# Fitting a nanobody to sporulation protein YqfC

How does a binder satisfy greasy side chains, positive charges and polar backbone all at once? That is the problem posed by this site on sporulation protein YqfC from Ferroacidibacillus organovorans, where strands bearing isoleucines and tyrosines lie beside an arginine-rich, partly helical segment.

Target sequence: MRRTWRERTERFAGDVLQIPKDTLSRLPRVTLIKDMQAVVENYTGIRSYGSQEICIAFVDQELVLQGEGMEIRSIYPEEIVIEGRILATAWRN

Starting nanobody: QVQLVESGGGLVQAGDSLRLACAASGITSSIMVMGWFRQAPGKEREYIARILWNLNTPYYADSVKGRYTISRDNAKNTAYLQMNSLKPEDTANYYCAAGYEFHADPSAENYDYWGQGTQVTVSS

Modelled complex:
């Protein structure tokens, strides 16, 4: 049986330990490429945005990105792509 | 604080086009998203399309993709829904909605203001 890399990690944890597989795949995830790009996954909304601050909502937290010249490049149900100069990230409850 | 008024509904024949407008008034500067929903008799309210206002970015439900276009006129605080190749199953009351936040889930409960609706009837 073959699984994708992402699915293999989640399935092994769920299958062996009886952990719900969708718990691992639904966690907030932020992928940064240097200070140039952020990909934000499993968000619930966008609270506010501007070139110096973007606030993204999750179930129990908010992610704040601070930077310069930031733009939201794309917004999909499963991910947000942000580009610009990303100087800091912080999580708030 | 925000009022939404839909217009442009009416009776048309299958294959026709129709353009709906939703004019927003009041304290509109905090609106982040505007959307269109429809409700046919005996059915639940269905998400159609929405637009992320300041970025002018449209999103569509699969049921209307390719036939409907949402757009906006920022100067008039108005969103438009262009409906092409209309079918009898598009017959519904069409509602405009506005929200303070963009939610990943486009369901109706995630909107803060609603218009009164405008009827679109498509005859065979």
């Amino acid at each position: 049986m073959r699984r994708t890399w992402r699915e293999r990690t989640e399935r092994f944890a769920g299958d062996v330990l009886q952990i719900p597989k969708d718990t691992l795949s639904r966690l907030p995830r932020v992928t940064l490429i240097k200070d140039m790009q952020a990909v934000v996954e499993n968000y619930t909304g966008i609270r506010s945005y501007g070139s110096q601050e973007i606030c993204i909502a999750f179930v129990d937290q908010e992610l704040v990105l601070q930077g310069e010249g930031m733009e939201i490049r794309s917004i999909y149900p499963e991910e947000i792509v942000i580009e610009g100069r990303i100087l800091a990230t912080a999580w708030r409850n | 604080q925000v009022q939404l008024v839909e217009s442009g509904g009416g009776l048309v024949q299958a294959g026709d086009s129709l353009r709906l407008a939703c004019a927003a008034s009041g304290i509109t500067s905090s609106i982040m998203v505007m959307g269109w929903f429809r409700q046919a008799p005996g059915k639940e309210r269905e998400y159609i399309a929405r637009i992320l206002w300041n970025l002018n970015t449209p999103y569509y439900a699969d049921s209307v993709k390719g036939r409907y276009t949402i757009s906006r006129d920022n100067a008039k605080n108005t969103a438009y829904l262009q409906m092409n190749s209309l079918k009898p199953e598009d017959t519904a009351n069409y509602y405009c909605a506005a929200g303070y936040e963009f939610h990943a889930d486009p369901s109706a409960e995630n909107y803060d203001y609603w218009g009164q609706g405008t009827q679109v009837t498509v005859s065979s």

All structures and outcomes here are computed from modelled interfaces, not measured. Numbering is sequential along each chain, not an antibody scheme, and residues are the binder's unless marked as the target's. Each round is compared with the parent sequence, the best design so far.

## Round 1: F102W

Problem: True or false: F102W costs the binder some predicted binding.

Solution: False; it gains a great deal and becomes the parent sequence. The starting design has no reliable placement, whereas Trp102 in CDR3 pairs its backbone with target Ile46, hydrogen-bonds to target Tyr43 and rests against target Ile46 and Ile75. The larger ring plausibly anchors the loop on this hydrophobic patch.

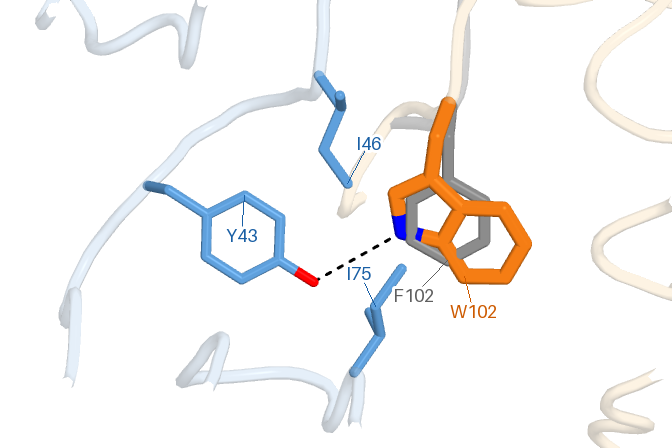
F102W, old side chain gray and new orange, with target Tyr43, Ile46 and Ile75 in blue. Dashes in these pictures mark polar contacts in a single prediction; some don't hold up in repeat predictions, and the text doesn't count them.

## Round 2: W102Y, H103P, A104V

Problem: Does this CDR3 variant gain or lose predicted affinity?

Solution: It loses heavily. The model can no longer place the binder with confidence. Trp102 and Ala104 had backbone hydrogen bonds to target Ile46 and Thr44, and a proline between them may distort that pairing.

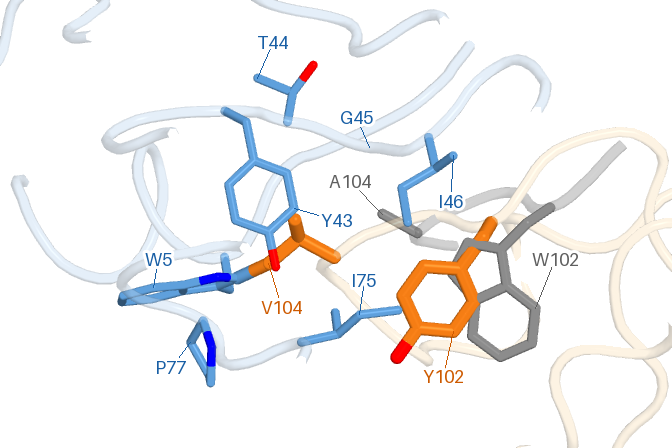
W102Y and A104V with target Tyr43, Thr44, Ile46 and Ile75.

## Round 3: M32W, E101I, W102V, A104H

Problem: Do these changes hurt or help modelled binding?

Solution: They hurt badly, leaving no convincing complex. Isoleucine cannot keep Glu101's salt bridge to target Arg47, valine lacks Trp102's reach, and tryptophan may crowd the spot where CDR1's Met32 meets target Ile46 and Tyr49.

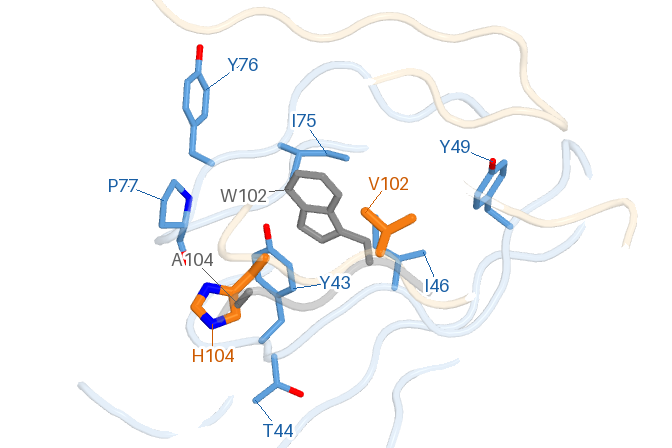
A104H and W102V with target Tyr43, Thr44, Ile46 and Ile75.

## Round 4: N54S, N56G, P58T, W102Y

Problem: True or false: this set weakens predicted binding.

Solution: True. Tyr102 keeps the backbone pairing but lacks tryptophan's hydrogen bond to target Tyr43, and Tyr59 loses its packing against target Ile75. The three changed CDR2 positions have little or no contact before or after.

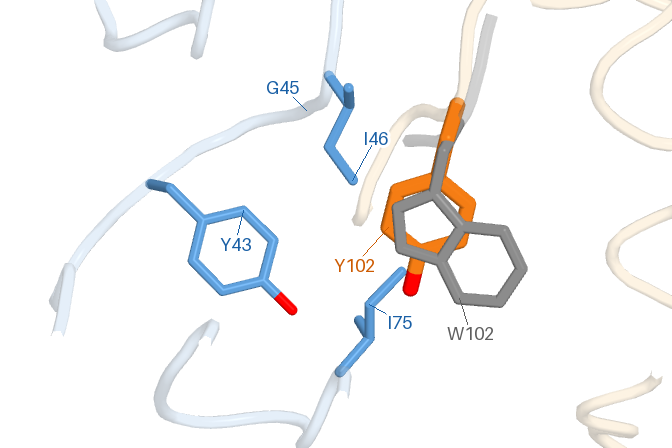
W102Y with target Tyr43, Gly45, Ile46 and Ile75.

## Round 5: L52I, N54T, L55F

Problem: Is this CDR2 variant expected to gain or lose affinity?

Solution: It loses affinity. Positions 52 and 55 still meet target Ile75 and Ile72, and Thr54 adds a hydrogen bond to target Tyr49. However, the binder shifts and Tyr59 slips off target Ile75, which may outweigh the new bond.

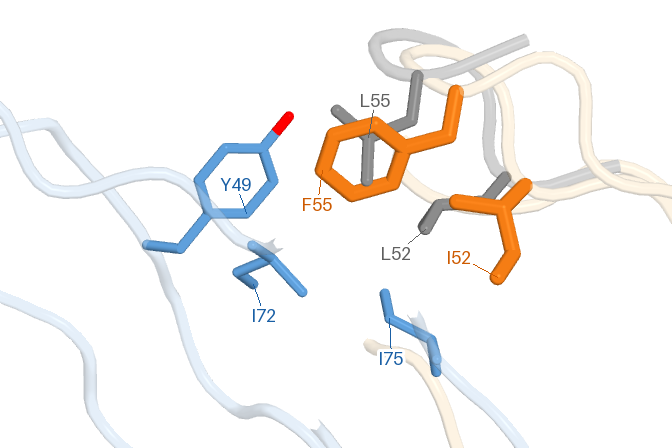
L55F and L52I with target Tyr49, Ile72 and Ile75.

## Round 6: N54K, L55P, H103Y, A104L

Problem: Say whether these changes hurt or help computed binding.

Solution: They help, and all enter the parent sequence. Lys54 and Tyr103 turn glancing contacts into packing against target Tyr49 and Gly45, respectively. Pro55 adds target Ile75, and Leu104 adds target Pro77. The broader packing seems to offset a shift that costs Trp102's side-chain hydrogen bond and some packing by Met32 and Tyr59.

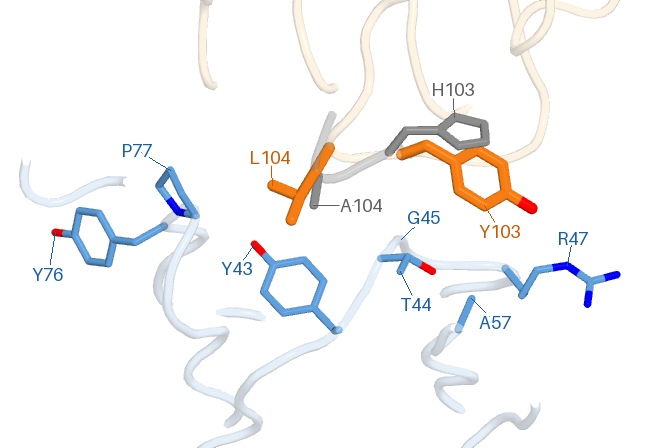
A104L and H103Y with target Tyr43, Thr44, Gly45 and Pro77.

## Round 7: M32Y, L52I, W102M

Problem: True or false: this trio sacrifices predicted binding.

Solution: True, and by a wide margin. Tyr32 gives up methionine's contacts with target Ile46 and Ser48, and Tyr103 stops packing against target Gly45. Ile52 and Met102 keep their predecessors' partners, so a poor fit at 32 is one possible cause.

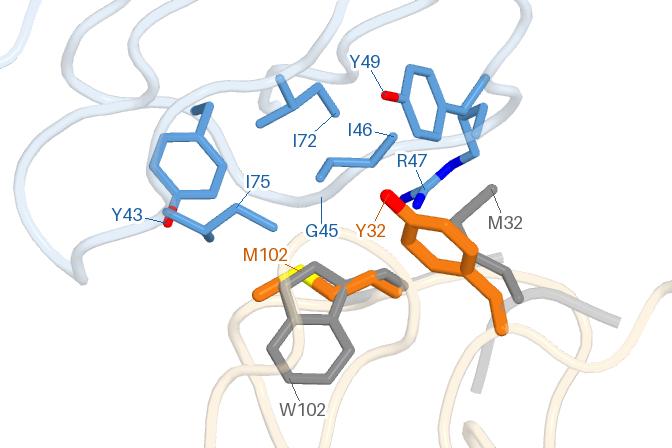
W102M and M32Y with target Ile46, Tyr49 and Ile75.

## Round 8: Y59W, Y103G, L104F

Problem: Does modelled affinity rise or fall?

Solution: It falls sharply. The binder shifts, Gly103 only grazes the strand, and Phe104 lacks leucine's backbone bond to target Thr44. New contacts, including Trp59 against target Ile75 and a salt bridge from Lys54 to target Glu71, apparently cannot replace that grip.

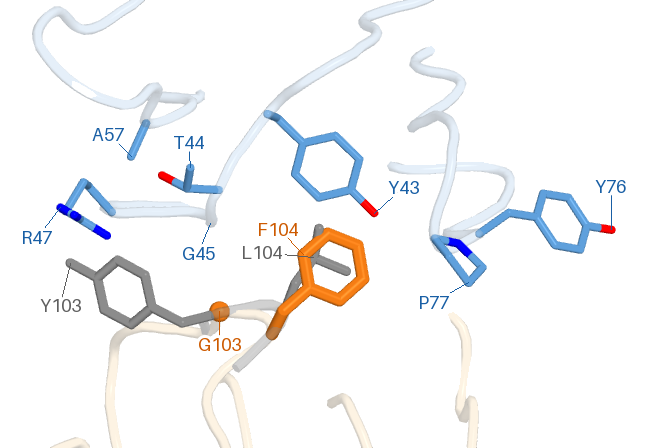
L104F and Y103G with target Tyr43, Thr44, Gly45 and Pro77.

## Round 9: Y59L, Y103V, L104M

Problem: Is this combination predicted to hurt or help binding?

Solution: It hurts greatly, and no dependable binding mode emerges. Replacing both Tyr103 and Leu104 may undo their fit around target Thr44 and Gly45, though no change is tested alone.

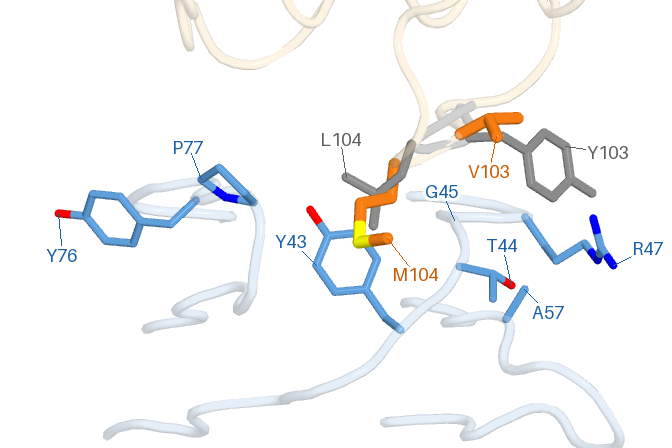
L104M and Y103V with target Tyr43, Thr44, Gly45 and Pro77.

## Round 10: L104P

Problem: True or false: L104P reduces computed binding.

Solution: True, severely. The backbone bond to target Thr44 disappears, plausibly because proline has no amide hydrogen to donate. Packing against target Pro77 and Gly45 goes too, although Tyr59 and Trp102 recover earlier contacts.

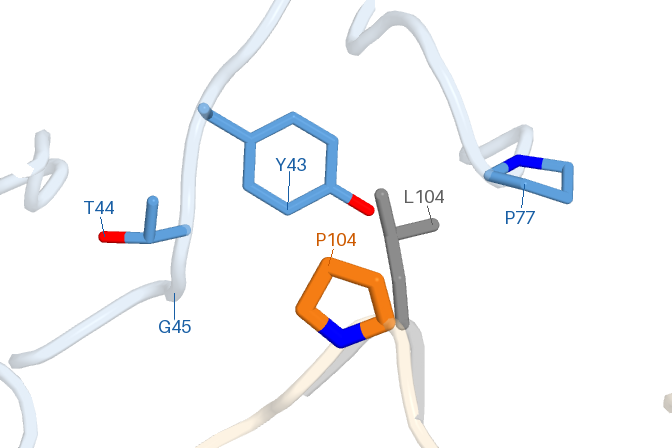
L104P, with the old binder laid onto the new pose, beside target Tyr43, Thr44, Gly45 and Pro77.

## Round 11: M32V, E101D, L104A

Problem: Tell me whether this variant gains or loses predicted affinity.

Solution: It loses a great deal, and its placement becomes uncertain. Every changed side chain is shorter, so Val32, Asp101 and Ala104 may fall short of target Ile46, Arg47 and Pro77, respectively.

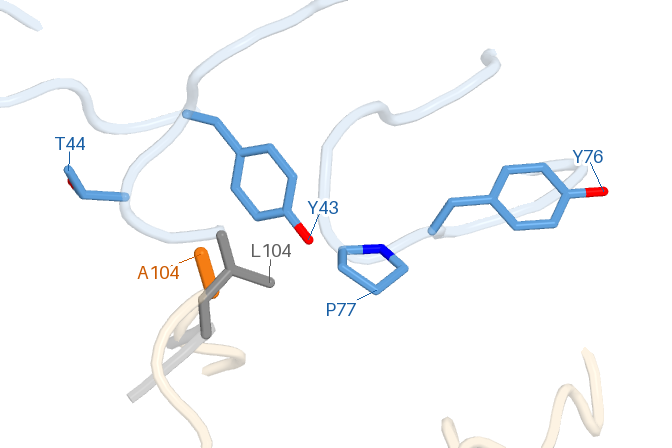
L104A with target Tyr43, Thr44, Tyr76 and Pro77.

## Round 12: Y59R, G99D, Y100N

Problem: Do these changes hurt or help expected binding?

Solution: They help, giving a new parent sequence. Arg59 hydrogen-bonds to the backbone of target Ile75, which tyrosine only brushed. Asp99 forms a salt bridge with target Arg8, where glycine had no lasting contact. Either could explain the gain, while position 100 still only skims target Arg47.

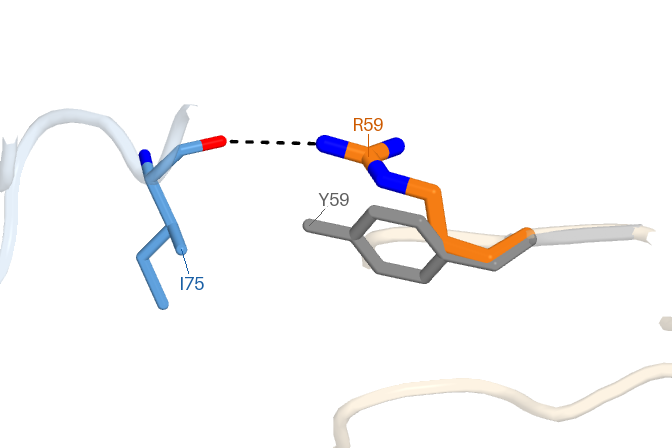
Y59R, with the old binder laid onto the new pose, beside target Ile75.

## Round 13: T28S, P106G, Y111F

Problem: True or false: this set gives up some modelled binding.

Solution: True. Positions 28 and 106 have no stable contact either way, 111 still grazes target Arg8, and Ser107 even gains a hydrogen bond to target Arg11. The contacts do not explain the loss.

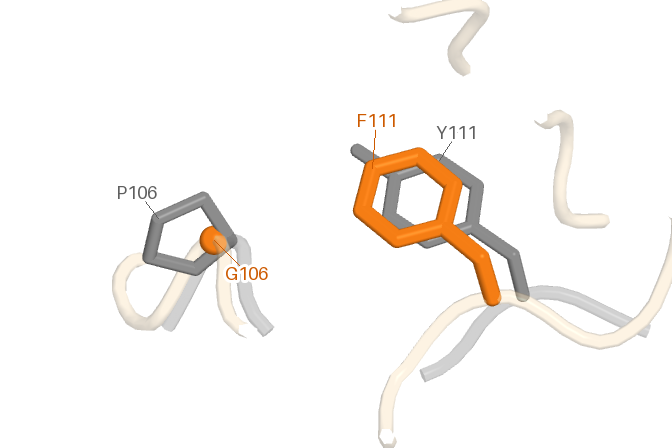
Y111F and P106G, with no target residue near enough to draw.

## Round 14: P55L, W102Y, L104V, D105E

Problem: Is affinity predicted to be gained or lost?

Solution: It is lost. Tyr102 no longer packs against target Tyr43, Val104 misses target Phe12, and Asn110 loses its packing with target Arg8. Positions 55 and 105 keep their partners, so the smaller side chains at 102 and 104 may be responsible.

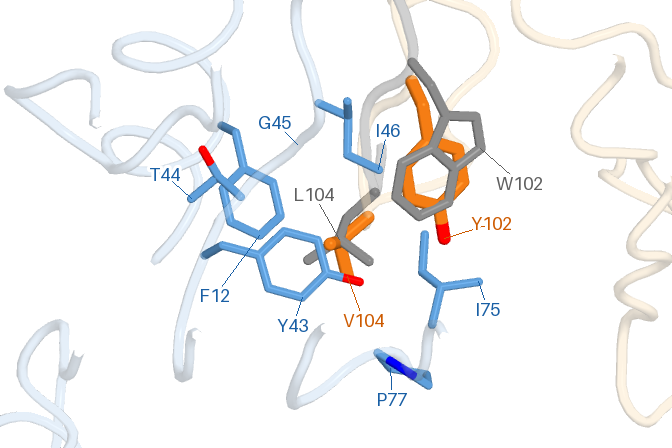
W102Y and L104V with target Phe12, Tyr43, Ile46 and Pro77.

## Round 15: K54T, P55L, R59Y, W102F

Problem: Say whether this group hurts or helps predicted binding.

Solution: It hurts badly. Tyr59 lacks arginine's hydrogen bond to target Ile75, Phe102 loses tryptophan's packing against target Tyr43 and Ile75, and Leu104 leaves target Phe12. These losses may add up, with Thr54 and Leu55 finding no new partners.

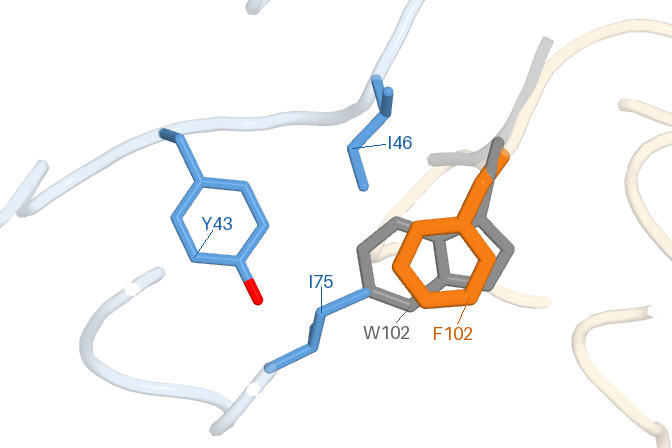
W102F with target Tyr43, Ile46 and Ile75.

## Round 16: P58R, W102F, P106G, Y111F

Problem: True or false: these changes cost computed binding.

Solution: False; it improves, and this becomes the parent sequence. Phe102 retains only target Ile46, and the other changed residues have little or no contact. In CDR2, however, Trp53 now lies against target Tyr49, Ile72 and Ile75, while Lys54, Pro55 and Arg59 each give up a contact there. This rearrangement may explain why changes from losing sets succeed here.

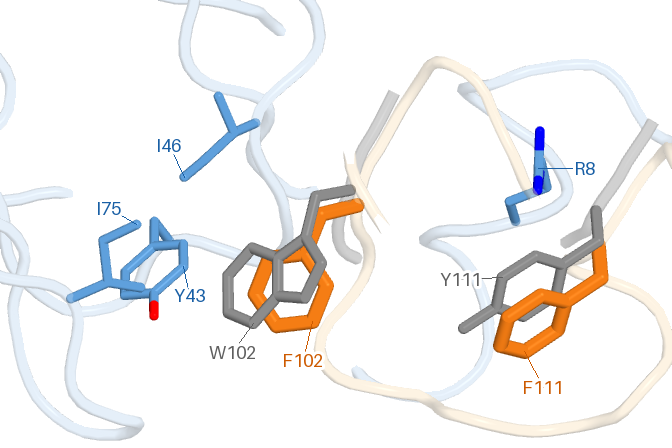
W102F and Y111F with target Arg8, Tyr43, Ile46 and Ile75.

## Round 17: F111Q

Problem: Does the F111Q variant gain or lose modelled affinity?

Solution: It loses heavily, with no trustworthy placement left. Phe111 only brushes target Arg8, so direct contact explains little. Its ring may instead support the shape of CDR3 in a way polar glutamine cannot.

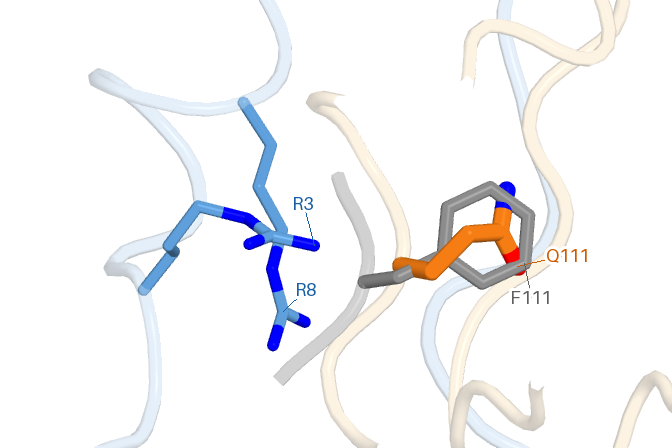
F111Q with target Arg3 and Arg8.

## Round 18: K54W

Problem: Does K54W hurt or help predicted binding?

Solution: It hurts greatly, and the model finds no reliable complex. Lys54 had hydrogen-bonded to the backbone of target Ile72 while lying along target Ile72 and Ile75. A rigid indole probably cannot do both beside Trp53.

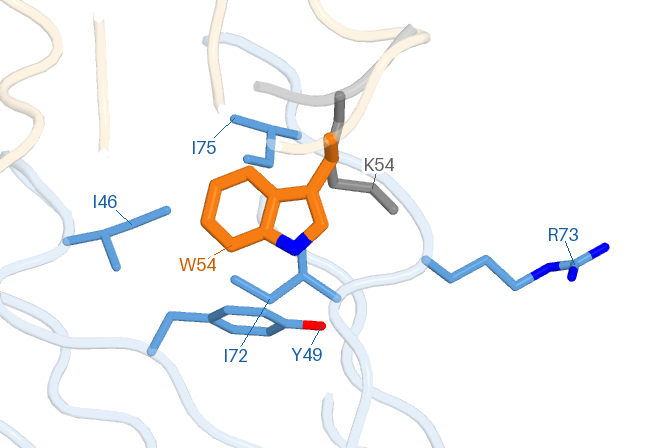
K54W with target Tyr49, Ile72 and Ile75.

## What this target wants

The best design comes from round 16 and is predicted to bind far better than the start, with a confidently modelled interface.

Final nanobody: QVQLVESGGGLVQAGDSLRLACAASGITSSIMVMGWFRQAPGKEREYIARILWKPNTRRYADSVKGRYTISRDNAKNTAYLQMNSLKPEDTANYYCAADNEFYLDGSAENFDYWGQGTQVTVSS

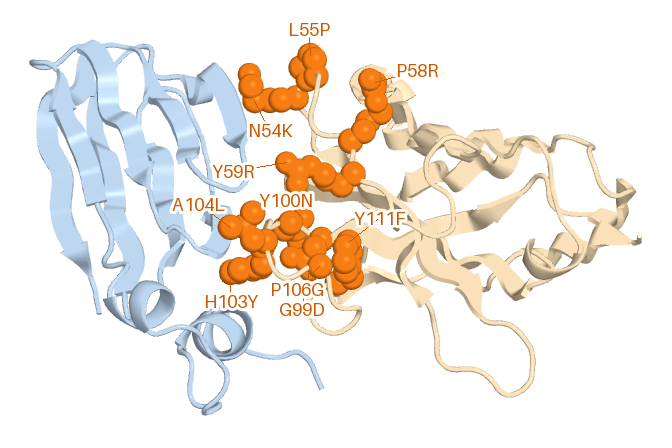
The final complex, target pale blue and binder pale orange, with side chains that differ from the start as orange spheres.

The predictions favor a CDR3 whose backbone pairs with target Ile46 and Thr44 through positions 102 and 104. They favor tryptophan or phenylalanine at 102, depending on context, tyrosine at 103 between the target's strand and helix, and leucine at 104, reaching target Phe12, Tyr43 and Pro77. Flexible Met32 and Lys54, with hydrophobic Leu52 and Trp53, cover the target's isoleucines and Tyr49.

Acidic side chains answer the positive charges: Asp99, Glu101, Asp105, Glu109 and Asp112 pair with target Arg8, Arg47, Arg11, Arg3 and Arg2, respectively.

The predictions most clearly disfavor proline at 104, tryptophan at 54 and glutamine in place of the ring at 111, each tested alone. Tyrosine or nonaromatic residues at 102, and small residues at 103, also fare poorly, though they are tested only alongside other changes.